# Designing a minibinder for Polytomella mitochondrial ribosomal protein S6

The target is mitochondrial ribosomal protein S6 from Polytomella.

Target sequence: MPLYELLCLVKPLAKPEVATLMKGVGQRVLSKGGFITEVQSYGEQQLAYDIRRPFERYPSAHIFKMEFAAPTDSVAPLINDFKINEKFLRWVILKRPTYKRTIEELMEEVKAQENEEAKATQSA

Starting binder: SENREILEVYEELREDFGEEAEIELGDPEVYSPDGAAFVFRIEGDEYTLEYLVLGDDEILFALNGKLPKKRFRRRR

Structure prediction before any mutation:
Amino acid sequence: MPLYELLCLVKPLAKPEVATLMKGVGQRVLSKGGFITEVQSYGEQQLAYDIRRPFERYPSAHIFKMEFAAPTDSVAPLINDFKINEKFLRWVILKRPTYKRTIEELMEEVKAQENEEAKATQSA
Amino acid sequence: SENREILEVYEELREDFGEEAEIELGDPEVYSPDGAAFVFRIEGDEYTLEYLVLGDDEILFALNGKLPKKRFRRRR
């Protein structure tokens, strides 16, 4: 069962309401046969940039992290929950990484990109 | 580019952890409309770097879930 990490920024709501949101995310994971391996709240944090909505700006957000294991087909419903609930301002879900690419390969990719950019600049 | 930014973070981690530290690059699958993520494994411990778009031309970085990372806002 794949491992995931979720980082969420939610509206700067009262702590009980944030806890309800966190619980709802956890319940979605559990309902799909997953389990939670870590939950961490960072509380309300001031943001370097306001998160904007049509009629409101959020200079701060409650931020929490959740690590969980779940079937791959459980991610789409969770994403939909985030999309339809305005209390979720930003979110990122990542699946456990693969270690296929080396640092040496990354350096070569950057070098190749810079060479292609240099060639494009020299084109007439 | 993202590859250039990843390499810059790697170079900072190398300075912080020393020349002999084992540092590996992880490529996670990312599900976010406004973000990206990369993972470094350093001496067996995983460190997640999250990128979150907060405005038109500014982004938030987090390392191992420690938010917020301060970024200079550019006004237009």

Nothing here is measured in the lab: every structure and outcome is a computed prediction.

## I23M, E29Q and I59L

These replacements fall in the binder's first, second and fifth strands. The starting binder has no reliable placement on the target, so the old residues have no assignable partners. Under this variant, interaction with the target is predicted to be disfavoured. Its placement is also uncertain, and the start remains the running best.

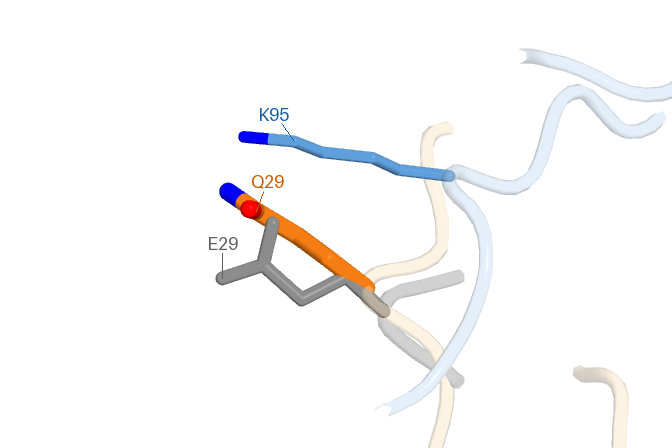
E29Q near target K95, with the old side chain in gray, the new one in orange and target residues in blue. Here and below, any dashes link polar atoms that lie close in one sampled model; only those that persist from model to model count as bonds in the text.

## V30I

This replacement adds one carbon to a branched side chain in the binder's second strand, where the valine has no known partner. Predicted binding holds roughly steady versus the running best. Such a conservative change leaves the placement unresolved, and V30 stays.

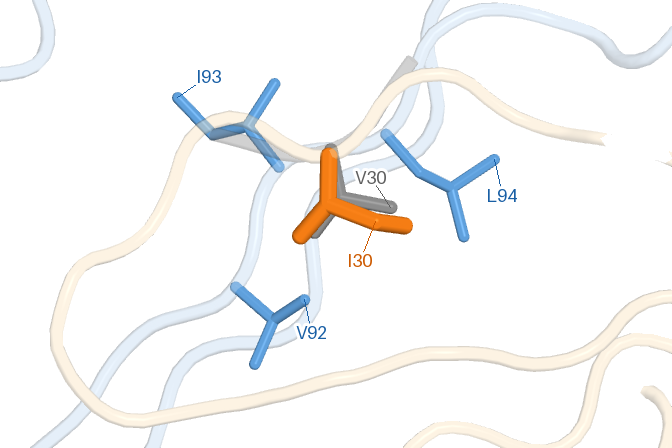
V30I with target V92, I93 and L94.

## N3D, Y31D and R41K

Consider acids at binder N3 in the helix and Y31 in the second strand, with lysine for R41 in the third, all positions without defined contacts. Together they tend to worsen predicted binding. With no dependable complex to explain why, the set is dropped.

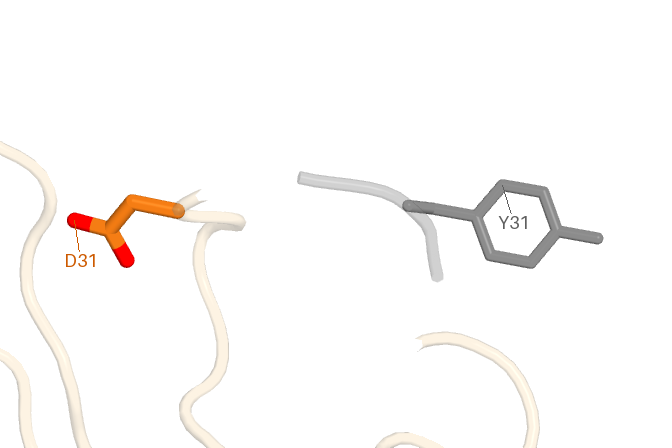
Y31D, with the old binder laid onto the new pose and no target residue close enough to draw.

## Y31F, A37I and P68Q

Binder Y31 loses its hydroxyl, while two loop positions gain bulk at A37 and flexibility at P68. None has an established partner. The interaction is expected to be less favourable. The binder still finds no convincing position, and the start is retained.

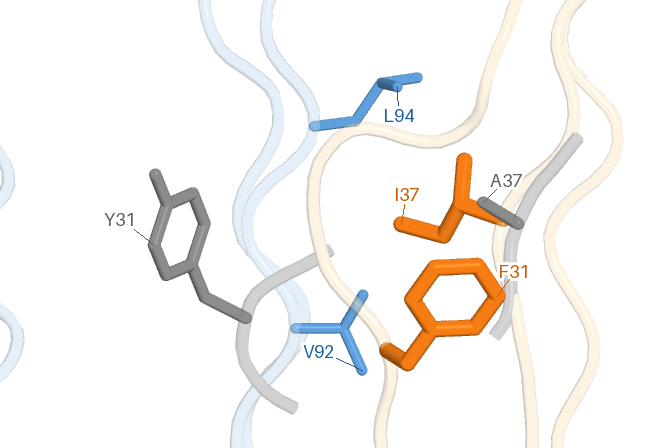
Y31F and A37I with target V92 and L94, the old binder laid onto the new pose.

## E24F, F40A and F72R

The binder gains an aromatic ring in its first strand and loses one each from its third strand and tail, again with no contacts to go on. Modelled binding deteriorates versus the running best. Docking stays uncertain, so the cause is unclear, and none is kept.

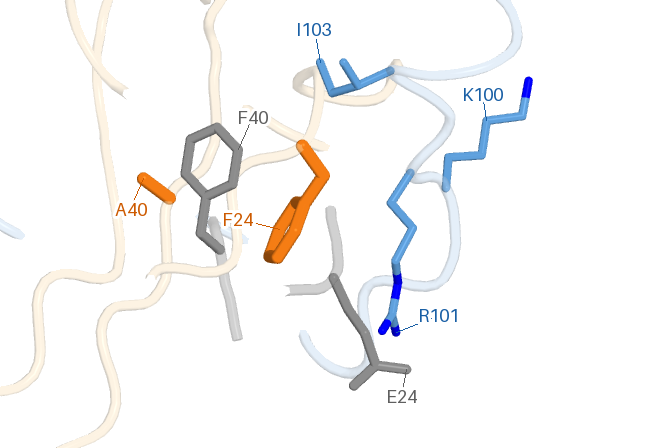
E24F and F40A with target K100, R101 and I103, the old binder laid onto the new pose.

## N3D and P28N

Consider the helix replacement N3D again, now paired with a loop replacement at binder P28. Neither old residue has an identifiable partner. The pair tends to improve predicted binding and becomes the running best.

The binder now has a defined position. Its D3 forms a salt bridge with target R101 and rests against L106, though it also lies near the like-charged E109. Binder N28 makes no consistent contact. The salt bridge plausibly anchors the helix, but N3D has already appeared in a losing combination, and removing the proline may matter by freeing the loop.

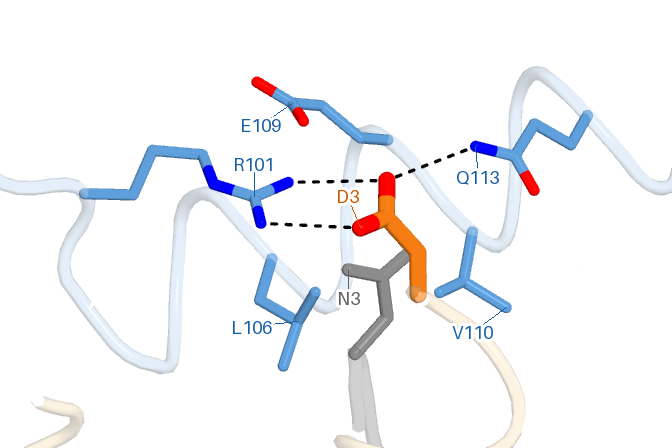
N3D with target R101, L106, E109, V110 and Q113.

## L7Y, R41L and A62N

Binder L7, in the helix, nestles against target L106, M107 and V110. On the binder's strands, R41 lies near the like-charged target K65, and A62 grazes target Q45. Under this variant, the predicted interaction is strongly disfavoured, and the set is discarded. The defined placement disappears. Tyrosine may be too bulky and polar for the patch that leucine covers, though either other replacement could contribute.

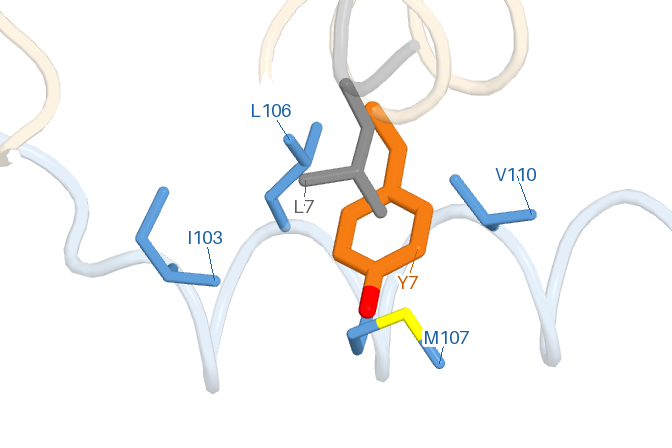
L7Y with target I103, L106, M107 and V110.

## E29W, I59W and R73W

Three tryptophans enter the binder. Its E29 pairs backbone to backbone with target K95 and forms a salt bridge to it, its I59 lies against target L9 and R90, and its tail residue R73 makes a backbone hydrogen bond to target Y49. Computed binding falls below the running best, which stands. The complex becomes uncertain, perhaps because a charge pair is gone and large rings crowd occupied sites.

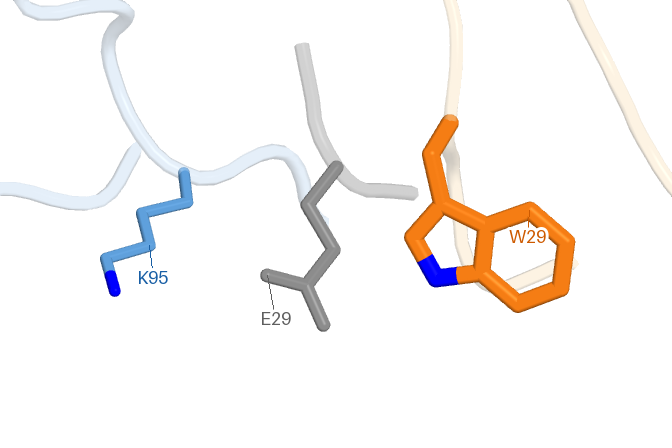
E29W with target K95.

## L7F, E29V and R41V

Consider phenylalanine at binder L7, facing target L106, M107 and V110, with valines for the K95 partner E29 and for R41 near target K65. These tend to worsen predicted binding greatly and are not kept. No reliable placement survives. Phenylalanine has no hydroxyl, so if position 7 is responsible here and with tyrosine, shape is the likelier problem. Both designs also lose binder R41, however.

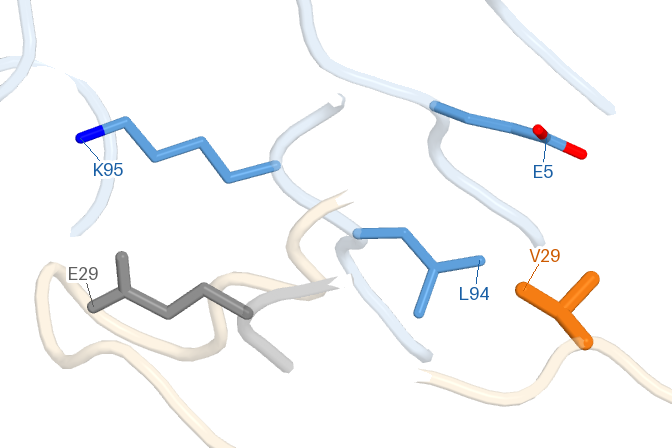
E29V with target E5, L94 and K95, the variant laid onto the earlier design's pose.

## R41K and F72Y

Binder R41 keeps its positive charge near target K65, and tail residue F72, which makes a backbone hydrogen bond to target Y49, gains a hydroxyl. The interaction is predicted to be disfavoured, so both are dropped. The binder's position becomes doubtful, which the contacts do not explain for such mild changes.

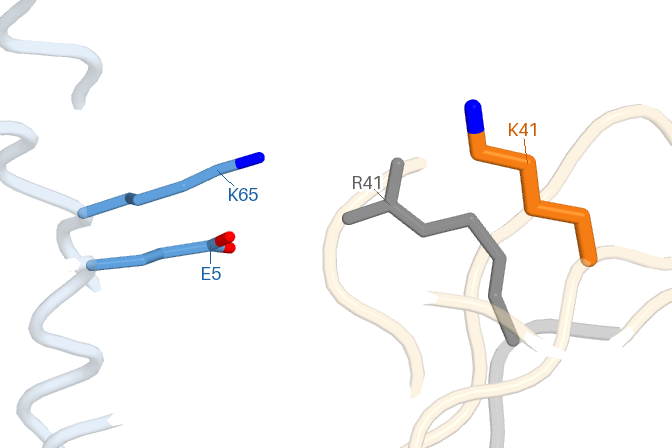
R41K with target E5 and K65, the variant laid onto the earlier design's pose.

## L7K, Y10R and R73F

Positive charges replace binder L7 and Y10, which together cover target I103, L106, M107 and V110. Phenylalanine replaces binder R73, the backbone partner of target Y49. Expected binding deteriorates, leaving the running best unchanged.

The binder shifts, and none of the new residues holds a lasting contact. Binder S1 loses its hydrogen bond to target Q113, and binder D3 leaves target R101 and L106. Charges are costly to bury against a hydrophobic surface, which probably drives the helix away.

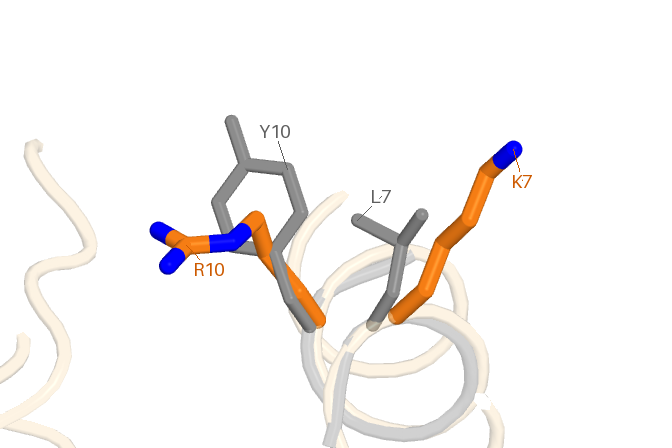
L7K and Y10R, with the old binder laid onto the new pose and no target residue close enough to draw.

## E29D, P33L and E58Q

Consider shortening binder E29, the partner of target K95, along with replacing loop residue P33, which rests on target W91, and neutralising strand residue E58, which rests on target Y49. This tends to worsen predicted binding sharply and is rejected. The complex is no longer well defined. Aspartate may reach the lysine poorly, or the loop may need proline's rigidity, but these effects cannot be separated.

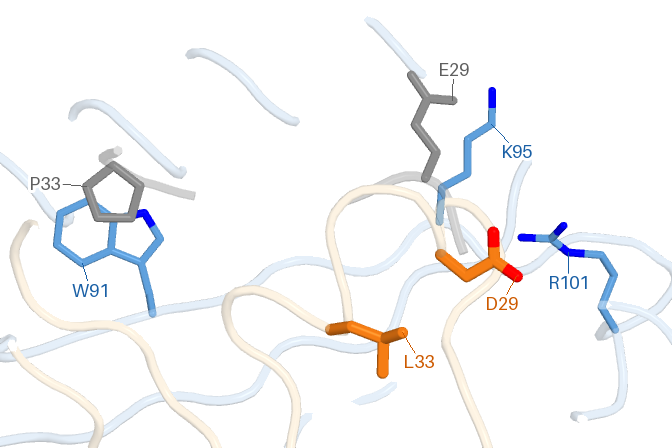
E29D and P33L with target W91, K95 and R101, the variant laid onto the earlier design's pose.

## L52M, L54F and D57E

In the binder's fourth strand, L52 touches target L7 and V92, and L54 touches target V92. In the fifth, D57 forms a salt bridge with target R90. Under this variant, the modelled interaction is favoured, and it becomes the running best.

Binder M52 reaches target L9, which binder I59 gives up. Binder F54 only brushes target R90 and W91, while E57 keeps the salt bridge. Elsewhere, binder E24 meets target Y99, and binder N28 hydrogen-bonds to the backbone of target K95 and P97. The gain may reflect a reseating of the whole sheet.

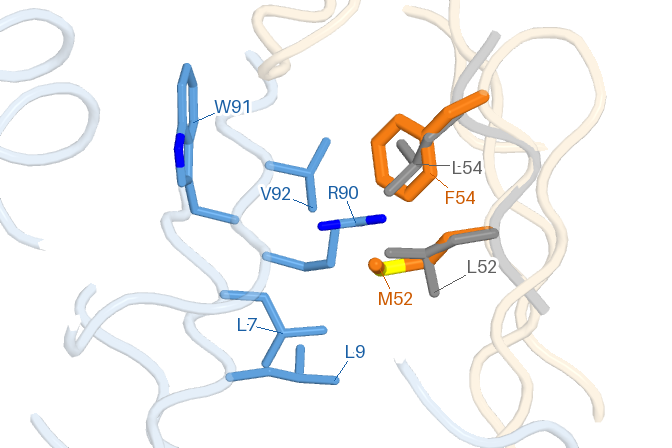
L52M and L54F with target L7, L9, R90, W91 and V92.

## I23W, A62L and R74F

Binder strand residues I23 and A62 lightly touch target I103 and Q45, respectively, and tail residue R74 lies against target Y49. With all three replaced, predicted binding drops far below the running best, which is retained. The docking becomes unreliable. Light contact need not mean spare room, and the larger strand residues may disturb the binder's own packing.

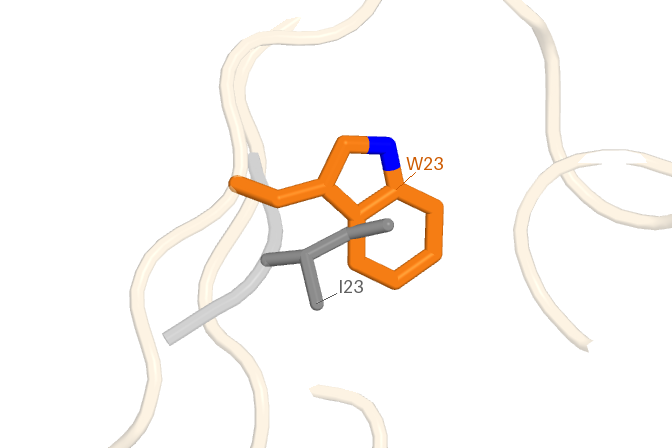
I23W, with the variant laid onto the earlier design's pose and no target residue close enough to draw.

## A36D

Consider an acid at binder A36, a loop position with no persistent target contact. It tends to improve predicted binding and joins the running best. D36 has no persistent partner either, so contacts do not explain the gain, although it belongs to this replacement alone. Aspartate often suits turns and might steady the loop.

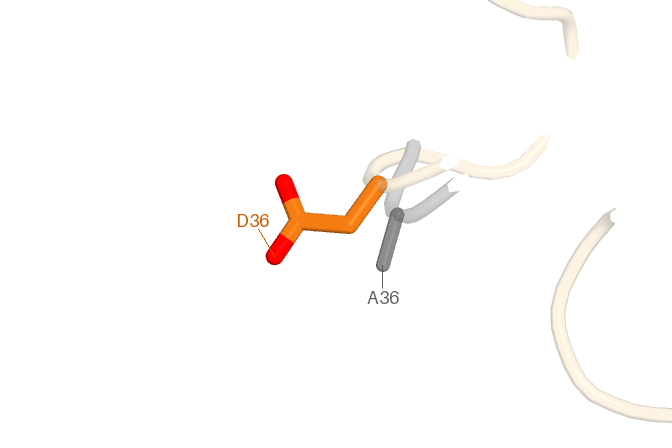
A36D, with no target residue close enough to draw.

## G26L, E50I and E58S

Binder loop residue G26 skims target L94, T98 and Y99. On the binder's strands, E50 lies against target L7 and E58 against target Y49. The interaction is predicted to be favoured under this variant, which becomes the running best.

Binder L26 now settles on target L94, while I50 and S58 keep their predecessors' partners. Binder E24 gains a salt bridge with target K100, and binder D27 engages target R101, although binder N28 loses hydrogen bonds to target K95 and P97 and contact with K100. Covering target leucines with hydrophobic side chains is a plausible benefit, but no replacement is tested alone.

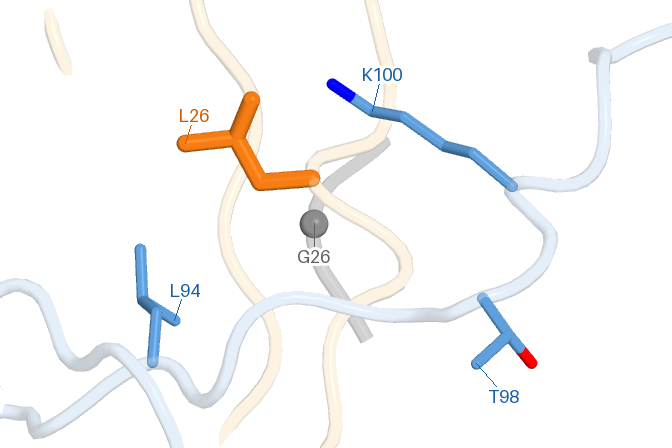
G26L with target L94, T98 and K100.

## R4Q, S32W and P33V

Binder R4, in the helix, forms salt bridges with target E114 and E117. Binder loop residue S32 grazes target W91, and P33 rests on it. Computed binding deteriorates versus the running best, so these are dropped.

Binder Q4 touches target V110 without the salt bridges, W32 takes over target W91, and V33 meets target K83. Binder V39 and F54 lose target V92, and binder M52 loses target L9. The new contacts apparently cannot repay the lost charge pairs and sheet packing.

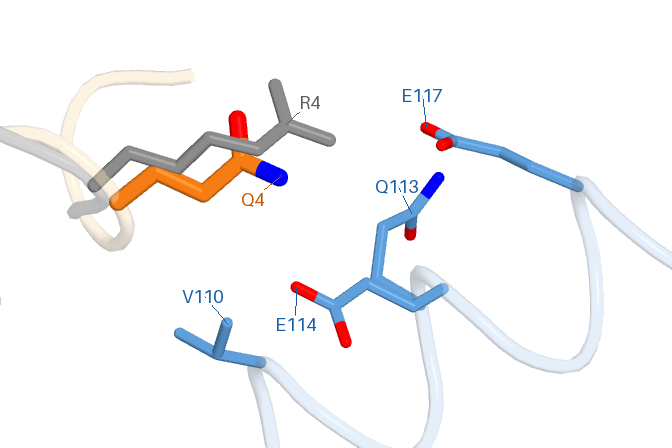
R4Q with target V110, Q113, E114 and E117.

## I6Y, I50W and F72W

Consider larger aromatics at binder I6 in the helix, against target L106, at I50 in the sheet, against target L7, and at F72 in the tail, just touching target A48 and Y49. These tend to leave predicted binding about the same and are not adopted.

Binder Y6 keeps its partner, W50 spreads across target E5, L7 and L94, and W72 sits more fully on target A48 and Y49. Binder F61 and L63 gain target L7, and binder R4 gains target V110. However, binder L26 loses target L94, and binder V30 and V39 lose target V92. The bulk seems merely to redistribute packing.

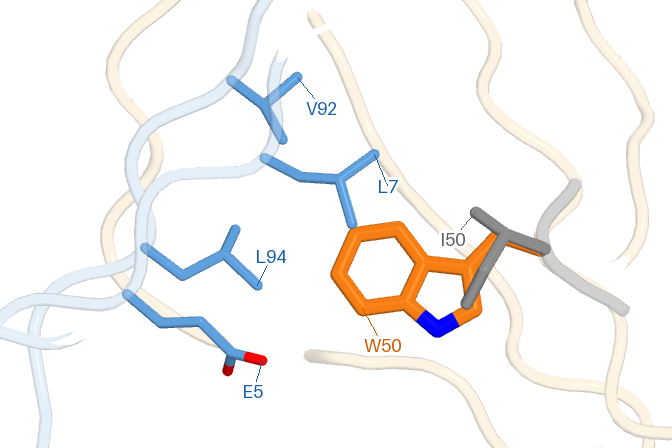
I50W with target E5, L7, V92 and L94.

## What this target wants from a binder

The overall best design carries N3D, G26L, P28N, A36D, E50I, L52M, L54F, D57E and E58S. It is predicted to bind far better than the start, with a well-defined interface.

Final binder: SEDREILEVYEELREDFGEEAEIELLDNEVYSPDGDAFVFRIEGDEYTLIYMVFGDESILFALNGKLPKKRFRRRR

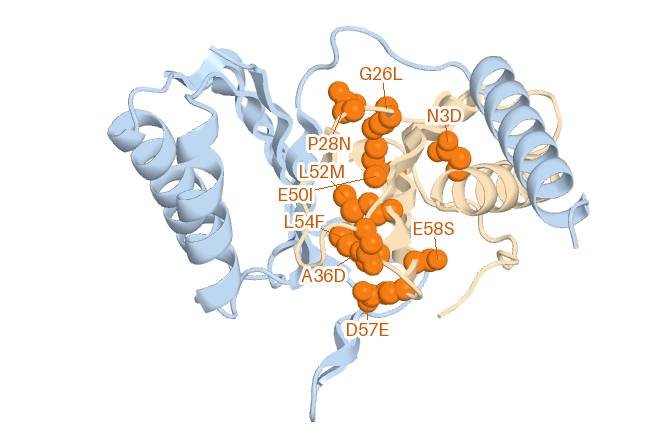
The final complex, with the target in pale blue, the binder in pale orange and side chains that differ from the start as orange spheres.

The predictions favour two hydrophobic contact areas. In the binder's helix, I6, L7 and Y10 cover target I103, L106, M107 and V110. Across its sheet and an adjoining loop, L26, V30, V39, I50, M52, F54 and F61 cover target L7, L9, V92 and L94. Backbone hydrogen bonds set the register, joining binder E29, Y31 and L60 to target K95, I93 and A48, respectively. The ring of binder Y31 also lies against target Y4, V75 and I79.

Around these areas, the predictions favour complementary charges: acids at binder 3 and 27 for target R101, at 24 for target K100 and at 57 for target R90, and arginine at binder 4 for target E114 and E117. Aspartate at binder 36 helps without any steady contact.

They argue against rings or charge at binder 7, charge at 10, and replacing binder E29, P33 or R41, though each warning comes from combined replacements. Extra aromatic bulk brings no predicted gain when it displaces existing packing on target V92 and L94.